The surface this nanobody covers is a mostly helical patch near the C-terminus of a GSKIP domain-containing protein from the fungal order Hymenochaetales. It mixes exposed hydrophobic side chains with positively charged ones. All structures and binding outcomes here come from a model, and none has been measured.

Target sequence: MSSPSSRNSPTFFRDELKRALEEQTFGIASYTLGHSTAFEASARVTLLEGVEVDIILSIRGFQALHSSSSSTSTSIGSTSSTVSVDPDAYFETVDTLLQHLSPLYAAKRTETLFAKLMA

Starting nanobody sequence: QVQLVESGGGLVQAGGSLRLSCAASGSIPNILVMGWYRQAPGKQRELVATILDDGITYYADSVKGRFTISRDNAKNTVYLQMNSLKPEDTAVYYCRHLSLRLSDDDDYWGQGTQVTVSS

The two are predicted to dock like this:
Amino acid sequence: MSSPSSRNSPTFFRDELKRALEEQTFGIASYTLGHSTAFEASARVTLLEGVEVDIILSIRGFQALHSSSSSTSTSIGSTSSTVSVDPDAYFETVDTLLQHLSPLYAAKRTETLFAKLMA
Amino acid sequence: QVQLVESGGGLVQAGGSLRLSCAASGSIPNILVMGWYRQAPGKQRELVATILDDGITYYADSVKGRFTISRDNAKNTVYLQMNSLKPEDTAVYYCRHLSLRLSDDDDYWGQGTQVTVSS
């Protein structure tokens, strides 16, 4: 009997973050799941702008942080970012976070919406 | 399973007004994009008006200034206020709800309501 652990599973946030990001593949370049615990999960997301950000899901919601450790962190000019990250902002859904964070995501979302509406 | 029910259609004189309603039954996850389409006899179905989850609206050129789309999220209902009706507005009007999720095309159509505008 393992049913009690499924609601408080150490993978709950990881599974939810994975599912949420899978729904966003139309508007991001890629993502890689990172560290997770019973209280939060992280993923590194490459935006269409070419910038990497860390997205964290916890009981407080989705938040974004600048990616602090990438292969480019030893290269000064390559870490310059054109996206604004507010580490104190929390969002109920990953799509509202991405709309706020990534102008190219927002544009792609609108394009995808209209393609569906015209079909 | 979501069901969409249109109402408010009927026969009206040119220059008159009608208000269409489309109520969704059941539990709809995520805020959906809602829209009205119309199909005149022998013609292809066309988008008339749509309202996005962020409240932005779009209208076909042929109805701009005369039609207004709105939604009541508490009632899961979308409305189309049609003013200054013309005989060329005669058609079956369909409401549509669709999800923005790429992995699940929750694309729902109503059965249609007839609008007839007499000259």

Numbering runs sequentially along each chain, without an antibody numbering scheme. At the start, the binder's Val33, Leu47, Thr50 and Tyr58 cover a hydrophobic strip formed by the target's Leu113, Phe114, Leu117 and Met118. The binder's Tyr37 and Arg96 hydrogen-bond to the backbone of target Leu117, Asp53 forms a salt bridge with target Arg109, and CDR3 runs past target Lys116. Every change is made in the binder, and each variant is compared with the parent sequence, the best design up to that point.

What do Leu98Phe, Leu100Glu and Leu102His do together in CDR3?

Prediction: The variant comes out behind. In the parent, Leu98 rests on target Lys116 and Leu117, Leu100 lies against target Arg109 and Leu113, and Leu102 grazes target Glu23. The model cannot place the variant reliably. A bulkier ring at 98 or the loss of hydrophobic surface at 100 could be responsible, but the effects cannot be separated.

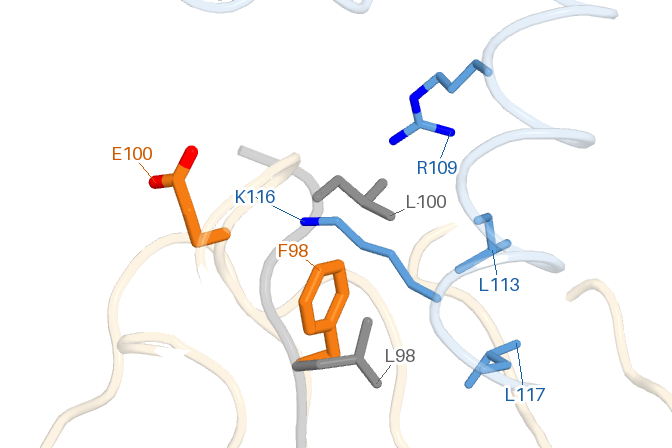
Leu98Phe and Leu100Glu are laid onto the parent's pose near target Arg109, Leu113, Lys116 and Leu117, with old side chains gray, new ones orange and target residues blue. Dashes in these pictures mark polar contacts in a single prediction; only those that persist from model to model count as bonds in the text.

How does the CDR3 pair Arg96Ile and Leu100Arg fare?

Prediction: Predicted binding is reduced, and the binder's position becomes uncertain. Isoleucine's side chain cannot reproduce the hydrogen bond from Arg96 to the backbone of target Leu117. Arginine at 100 would also bring a positive charge toward target Arg109, so either change could be costly.

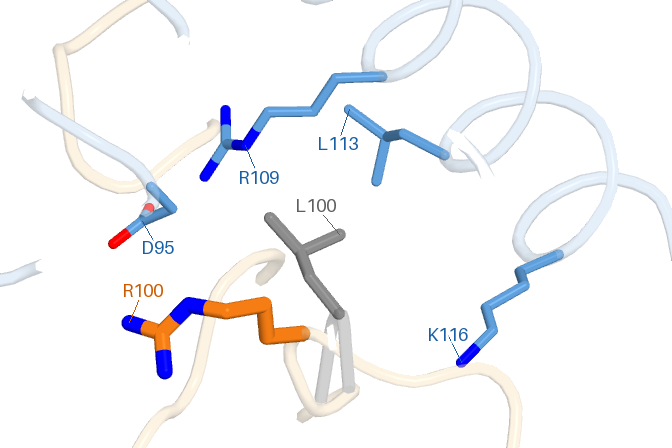
Leu100Arg is overlaid on the parent's pose beside target Asp95, Arg109, Leu113 and Lys116.

What follows from Leu98Ile and Arg101Pro, also in CDR3?

Prediction: The pair is expected to enhance affinity, and this variant becomes the parent sequence. Ile98 keeps leucine's packing against target Lys116 and Leu117. Pro101 rests against target Glu23, while the backbone hydrogen bonds from binder positions 99 and 101 to target Lys116 disappear. Proline and branched isoleucine both restrict the backbone, so a better-organized loop may outweigh that loss.

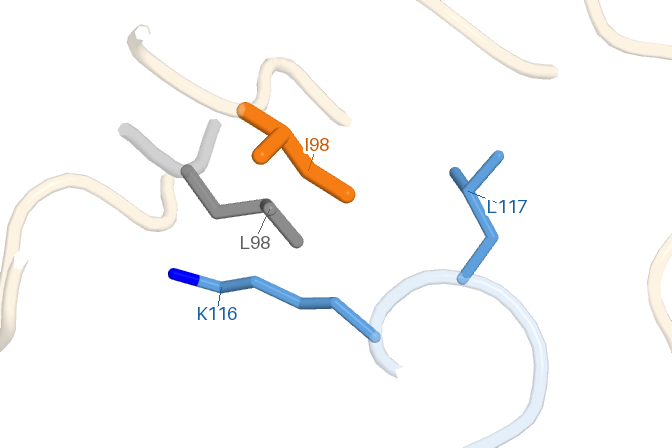
Leu98Ile is shown against target Lys116 and Leu117.

What if Asn30Ser and Ile31Asp in CDR1 accompany the reversal Pro101Arg?

Prediction: This combination underperforms in silico. Asn30 has no lasting contact in the parent, Ile31 only brushes target Arg109, and Pro101 leans on target Glu23. No dependable pose emerges for the variant. The result fits a useful role for proline, although the CDR1 changes may contribute.

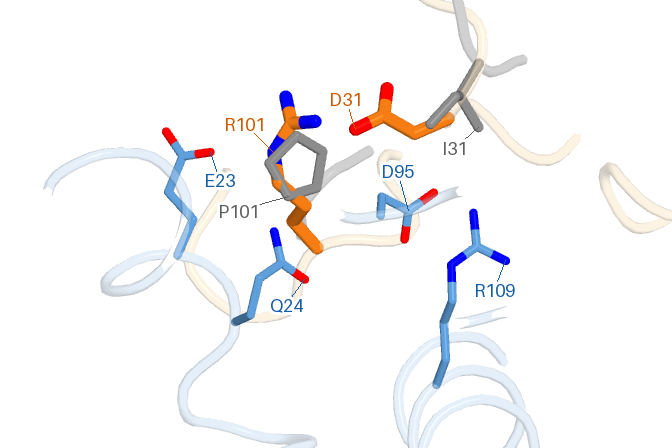
Pro101Arg and Ile31Asp are superimposed on the parent's pose near target Glu23, Gln24, Asp95 and Arg109.

How does Tyr58Arg in CDR2 fare with Arg96Asn and Asp107Ala in CDR3?

Prediction: The variant comes out far behind, with no trustworthy placement. In the parent, Tyr58 lies on target Phe114, Arg96 hydrogen-bonds to the backbone of target Lys116 and Leu117, and Asp107 lightly touches that lysine. A much shorter side chain at 96 may fail to reach the backbone, though the other changes also alter interface chemistry.

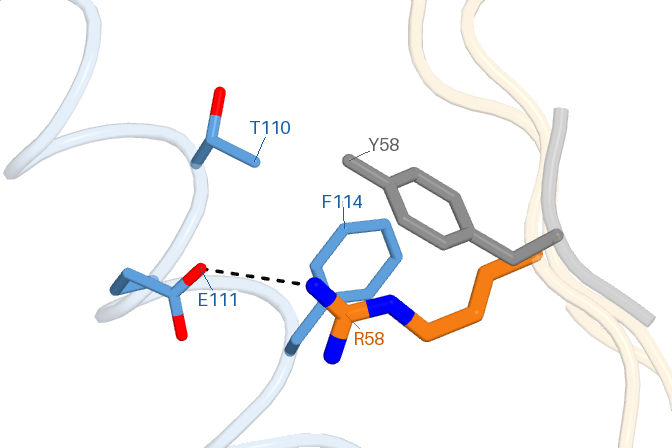
Tyr58Arg appears with target Thr110, Glu111 and Phe114.

What is the effect of Leu52Val and Tyr58Trp in CDR2 with Leu102Glu in CDR3?

Prediction: These changes are expected to hurt. Trp58 still meets target Phe114, but Val52 loses leucine's light contact with target Thr110, Leu113 and Leu117. Leu102 packs against target Thr112 and Leu113 in the parent, whereas Glu102 merely skims target Thr112 and Lys116. The binder's Leu100 gains packing on target Phe26, Arg109 and Thr112, apparently without compensating. Glutamate may be poorly suited to this partly nonpolar spot.

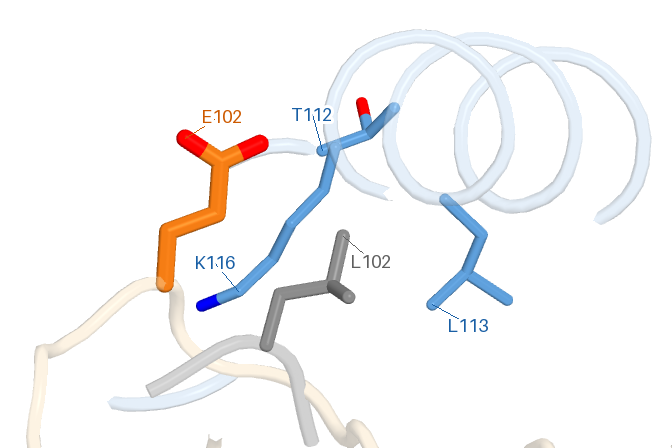
Leu102Glu is drawn beside target Thr112, Leu113 and Lys116.

What does Asn30Arg do on its own in CDR1?

Prediction: Predicted binding is essentially unchanged, and the parent sequence stays. Where asparagine has no stable partner, arginine forms a salt bridge with target Asp95, and the binder's Leu100 picks up contact with target Arg109. Salt bridges at an interface's edge often add little, because water already solvates the charges well.

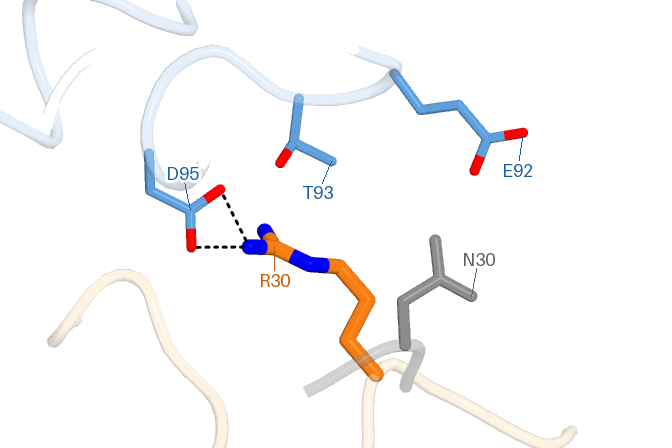
Asn30Arg is shown near target Glu92, Thr93 and Asp95.

What comes of Val33Ile in CDR1 with Leu52Val and Tyr58Phe in CDR2?

Prediction: Predicted binding is sharply reduced. The parent's Val33 sits on target Leu113, Leu52 skirts the same hydrophobic strip, and Tyr58 covers target Phe114. The variant cannot be positioned with confidence. All the replacements are chemically conservative, so shape may matter here, but the contacts do not identify a cause.

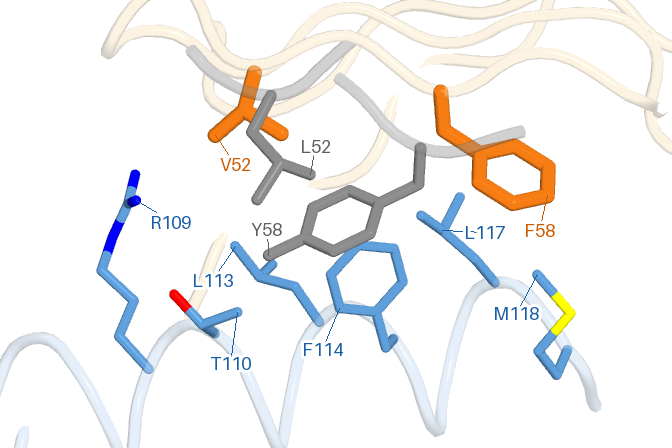
Leu52Val and Tyr58Phe appear alongside target Arg109, Leu113, Phe114, Leu117 and Met118.

How do Ile98Asp and Leu100Tyr affect CDR3?

Prediction: They are expected to reduce affinity greatly, and the model settles on no clear pose. Ile98 packs against target Lys116 and Leu117, and Leu100 against target Leu113. Aspartate might seem a match for lysine, but much of lysine's side chain is hydrocarbon, and burying a charge beside leucine is costly. Tyrosine's bulk may add to the problem.

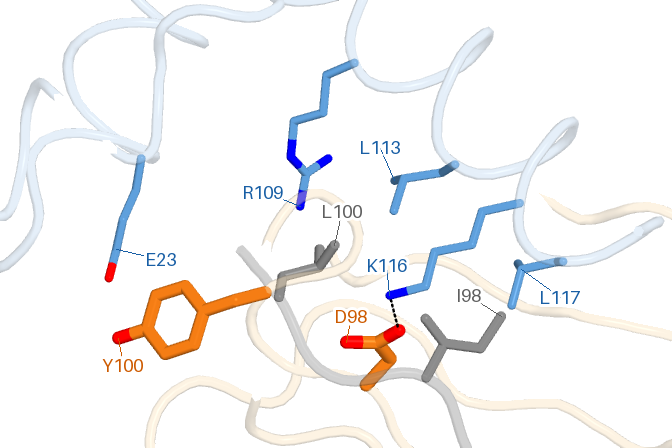
Ile98Asp and Leu100Tyr are shown with target Glu23, Arg109, Leu113, Lys116 and Leu117.

What happens with Val33Thr, Leu52Gly and Arg96Met, one in each CDR?

Prediction: The variant underperforms badly in silico, and its placement is unresolved. Threonine adds a hydroxyl where Val33 meets target Leu113, and glycine removes the side chain at 52. Methionine has much of arginine's length, but its side chain cannot donate hydrogen bonds to the backbone of target Lys116 and Leu117. Any of these could matter.

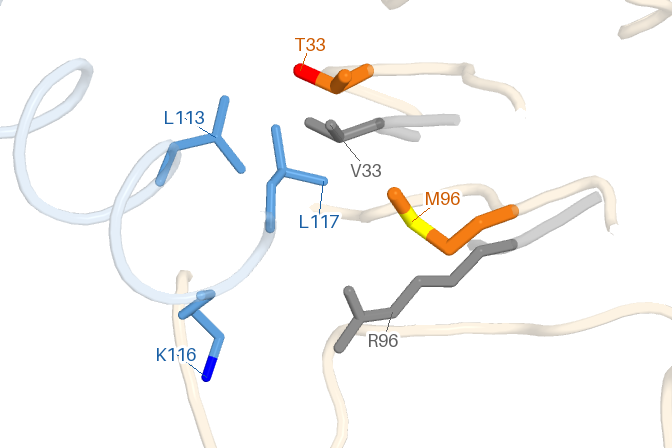
Arg96Met and Val33Thr are drawn near target Leu113, Lys116 and Leu117.

What about Tyr58Ile in CDR2 with Leu102Gln in CDR3?

Prediction: This pair comes out well behind the parent. It replaces the aromatic ring on target Phe114 and puts a polar amide where leucine meets target Thr112 and Leu113. Without a reliable pose, the loss cannot be assigned to either position.

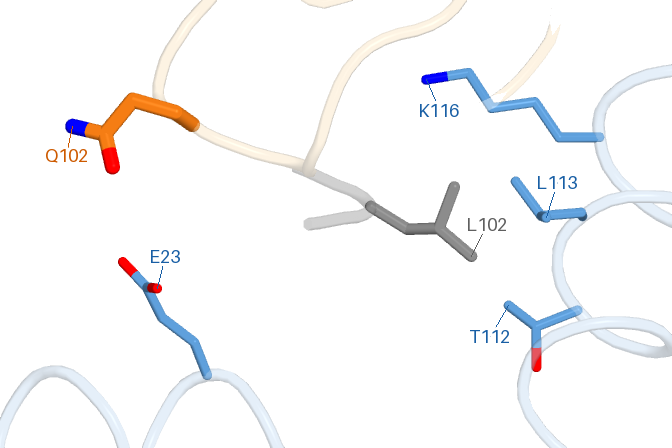
Leu102Gln is laid onto the parent's pose near target Glu23, Thr112, Leu113 and Lys116.

What does Leu102Gly do alone in CDR3?

Prediction: Predicted binding is improved, and glycine is carried into the parent sequence. Leucine's packing on target Thr112 and Leu113 gives way to faint contact with target Glu23 and Phe26. However, the binder's Ser99 now hydrogen-bonds to target Lys116 through its backbone and side chain, and Pro101 reaches target Phe26. Glycine probably lets the loop bend so that its neighbors fit better, a freedom that histidine, glutamate and glutamine would not offer.

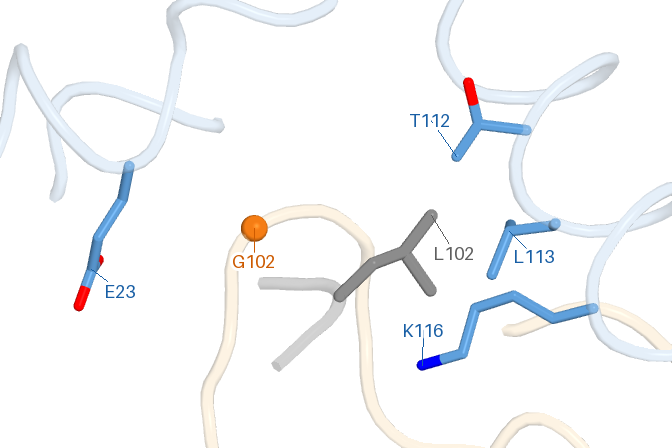
Leu102Gly is shown with target Glu23, Thr112, Leu113 and Lys116.

How does the single CDR3 change Leu100Lys fare?

Prediction: It is expected to reduce affinity. Leu100 only grazes target Asp95, Arg109, Leu113 and Lys116, while Lys100 forms a salt bridge with target Glu23 and a backbone hydrogen bond to target Lys116. The binder's Asp107 also gains contact with that lysine. Yet Ser99 loses its hydrogen bonds, and Thr50 leaves target Phe114. The new charge pair seems to come at the expense of a better loop arrangement.

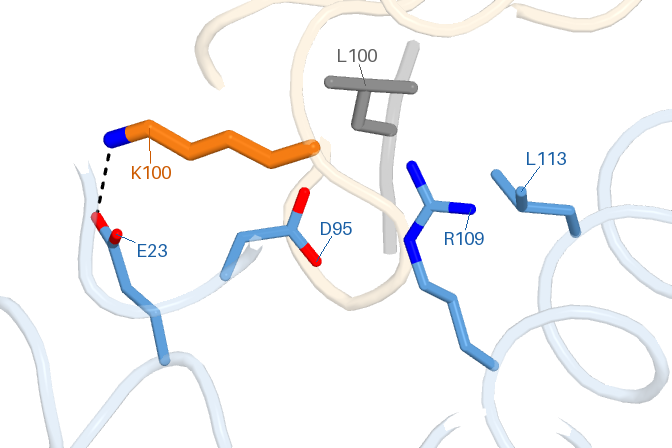
Leu100Lys appears among target Glu23, Asp95, Arg109 and Leu113.

What do Leu52Ile, Ile56Asp and Tyr58Ile do together in CDR2?

Prediction: The variant outperforms in silico and becomes the parent sequence. Ile58 keeps tyrosine's contact with target Phe114 but not with Met118. Ile52 loses leucine's packing on target Phe114, and position 56 has no persistent contact before or after. The binder also gives up Val33 on target Leu113, Thr50 on target Phe114 and the Asp53 salt bridge.

The gains lie in CDR3, where Leu100 packs on target Arg109 and the backbones of Pro101 and Gly102 hydrogen-bond to target Arg109 and Gln24, respectively. The CDR2 changes may let that loop seat better, though none can be credited alone. Tyr58Ile also appeared in a losing variant, so its value may depend on the accompanying residues.

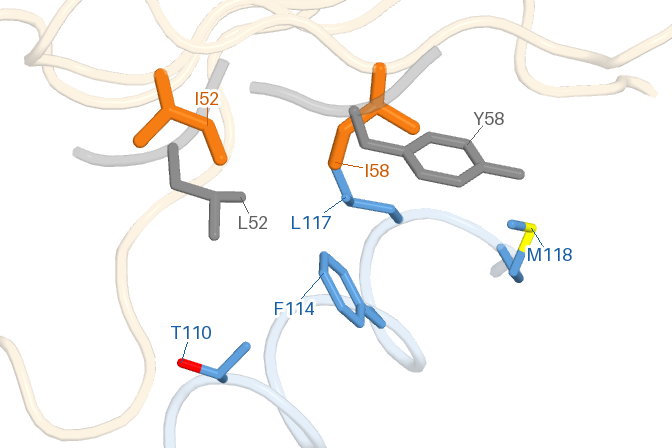
Leu52Ile and Tyr58Ile are shown beside target Thr110, Phe114, Leu117 and Met118.

What happens when Met34Ala in CDR1 joins Leu100Lys in CDR3?

Prediction: Predicted binding is strongly reduced. The pose shifts, and Ala34 brushes target Leu117, where methionine has no lasting target contact. Lys100 trades leucine's packing on target Arg109 for a salt bridge with target Glu23, close to the like charge of target Arg19. The binder's Val33 and Asp53 regain contacts, but the hydrogen bonds from Ser99 and Pro101 vanish. Lysine again seems to disturb the loop, and removing a methionine that normally fills the nanobody core may compound this.

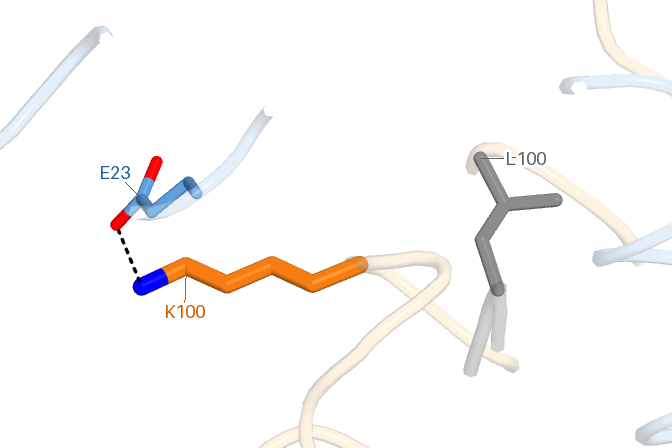
Leu100Lys is shown near target Glu23, with the parent laid onto the new pose.

How does Ile58Arg in CDR2 combine with Ser99Ile in CDR3?

Prediction: The pair is expected to hurt considerably. Arg58 keeps contact with target Phe114 and adds a salt bridge to target Glu111, but Ile99 loses serine's hydrogen bonds to target Lys116. The binder shifts, bringing Leu32 and Val33 onto the hydrophobic strip while Leu100 and Pro101 leave target Arg109. The lost CDR3 contacts plausibly outweigh the gains.

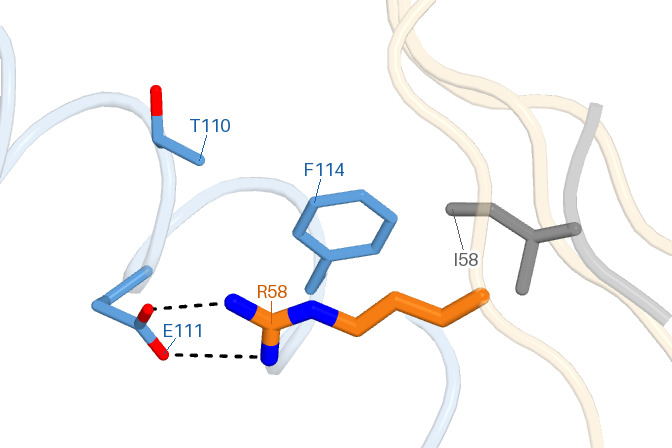
Ile58Arg is drawn with target Thr110, Glu111 and Phe114.

What is the effect of Arg96Asn alone in CDR3?

Prediction: The variant comes out far behind, and no convincing pose is found. In the parent, Arg96 hydrogen-bonds to the backbone of target Lys116. Asparagine can donate hydrogen bonds too, so arginine's reach or charge probably matters. Every variant that replaces this residue loses ground, and this one isolates the effect.

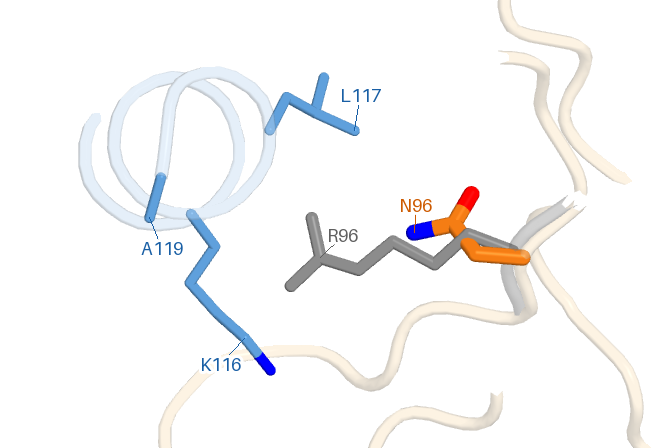
Arg96Asn is overlaid on the parent's pose near target Lys116, Leu117 and Ala119.

The best design overall carries Leu52Ile, Ile56Asp, Tyr58Ile, Leu98Ile, Arg101Pro and Leu102Gly. It comes out far ahead of the starting nanobody in the prediction, with moderate confidence in the modelled interface.

Final nanobody sequence: QVQLVESGGGLVQAGGSLRLSCAASGSIPNILVMGWYRQAPGKQRELVATIIDDGDTIYADSVKGRFTISRDNAKNTVYLQMNSLKPEDTAVYYCRHISLPGSDDDDYWGQGTQVTVSS

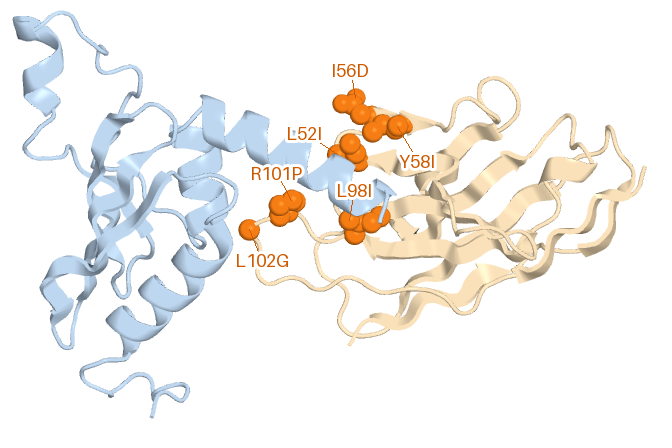
The whole final complex shows the target in pale blue, the binder in pale orange and the side chains that differ from the start as orange spheres.

The predictions favor a binder that covers the target's hydrophobic strip and hydrogen-bonds to its exposed backbone. Nonpolar surfaces suit the strip: the binder's Leu47 lies on target Met118, Thr50 and Ile98 on target Leu117, and Ile58 on target Phe114. The binder's Tyr37 bonds to the backbone of target Leu117, and the long, positive Arg96 to that of target Lys116. That lysine also pairs with the binder's small, polar Ser99 and acidic Asp107, while Asp104 pairs with target Arg19.

In CDR3, the model prefers leucine at 100 against target Arg109, proline at 101 against target Phe26, Arg109, Thr112 and Leu113, and glycine at 102, whose backbone reaches target Gln24. The predictions argue against replacing Arg96 or putting lysine at 100. With less certainty, since these changes come in combinations, they disfavor other charged or bulky residues at 98 and 100, a hydrophobic residue at 99, and replacing Val33. Above all, they discourage adding a salt bridge at the cost of the loop's fit.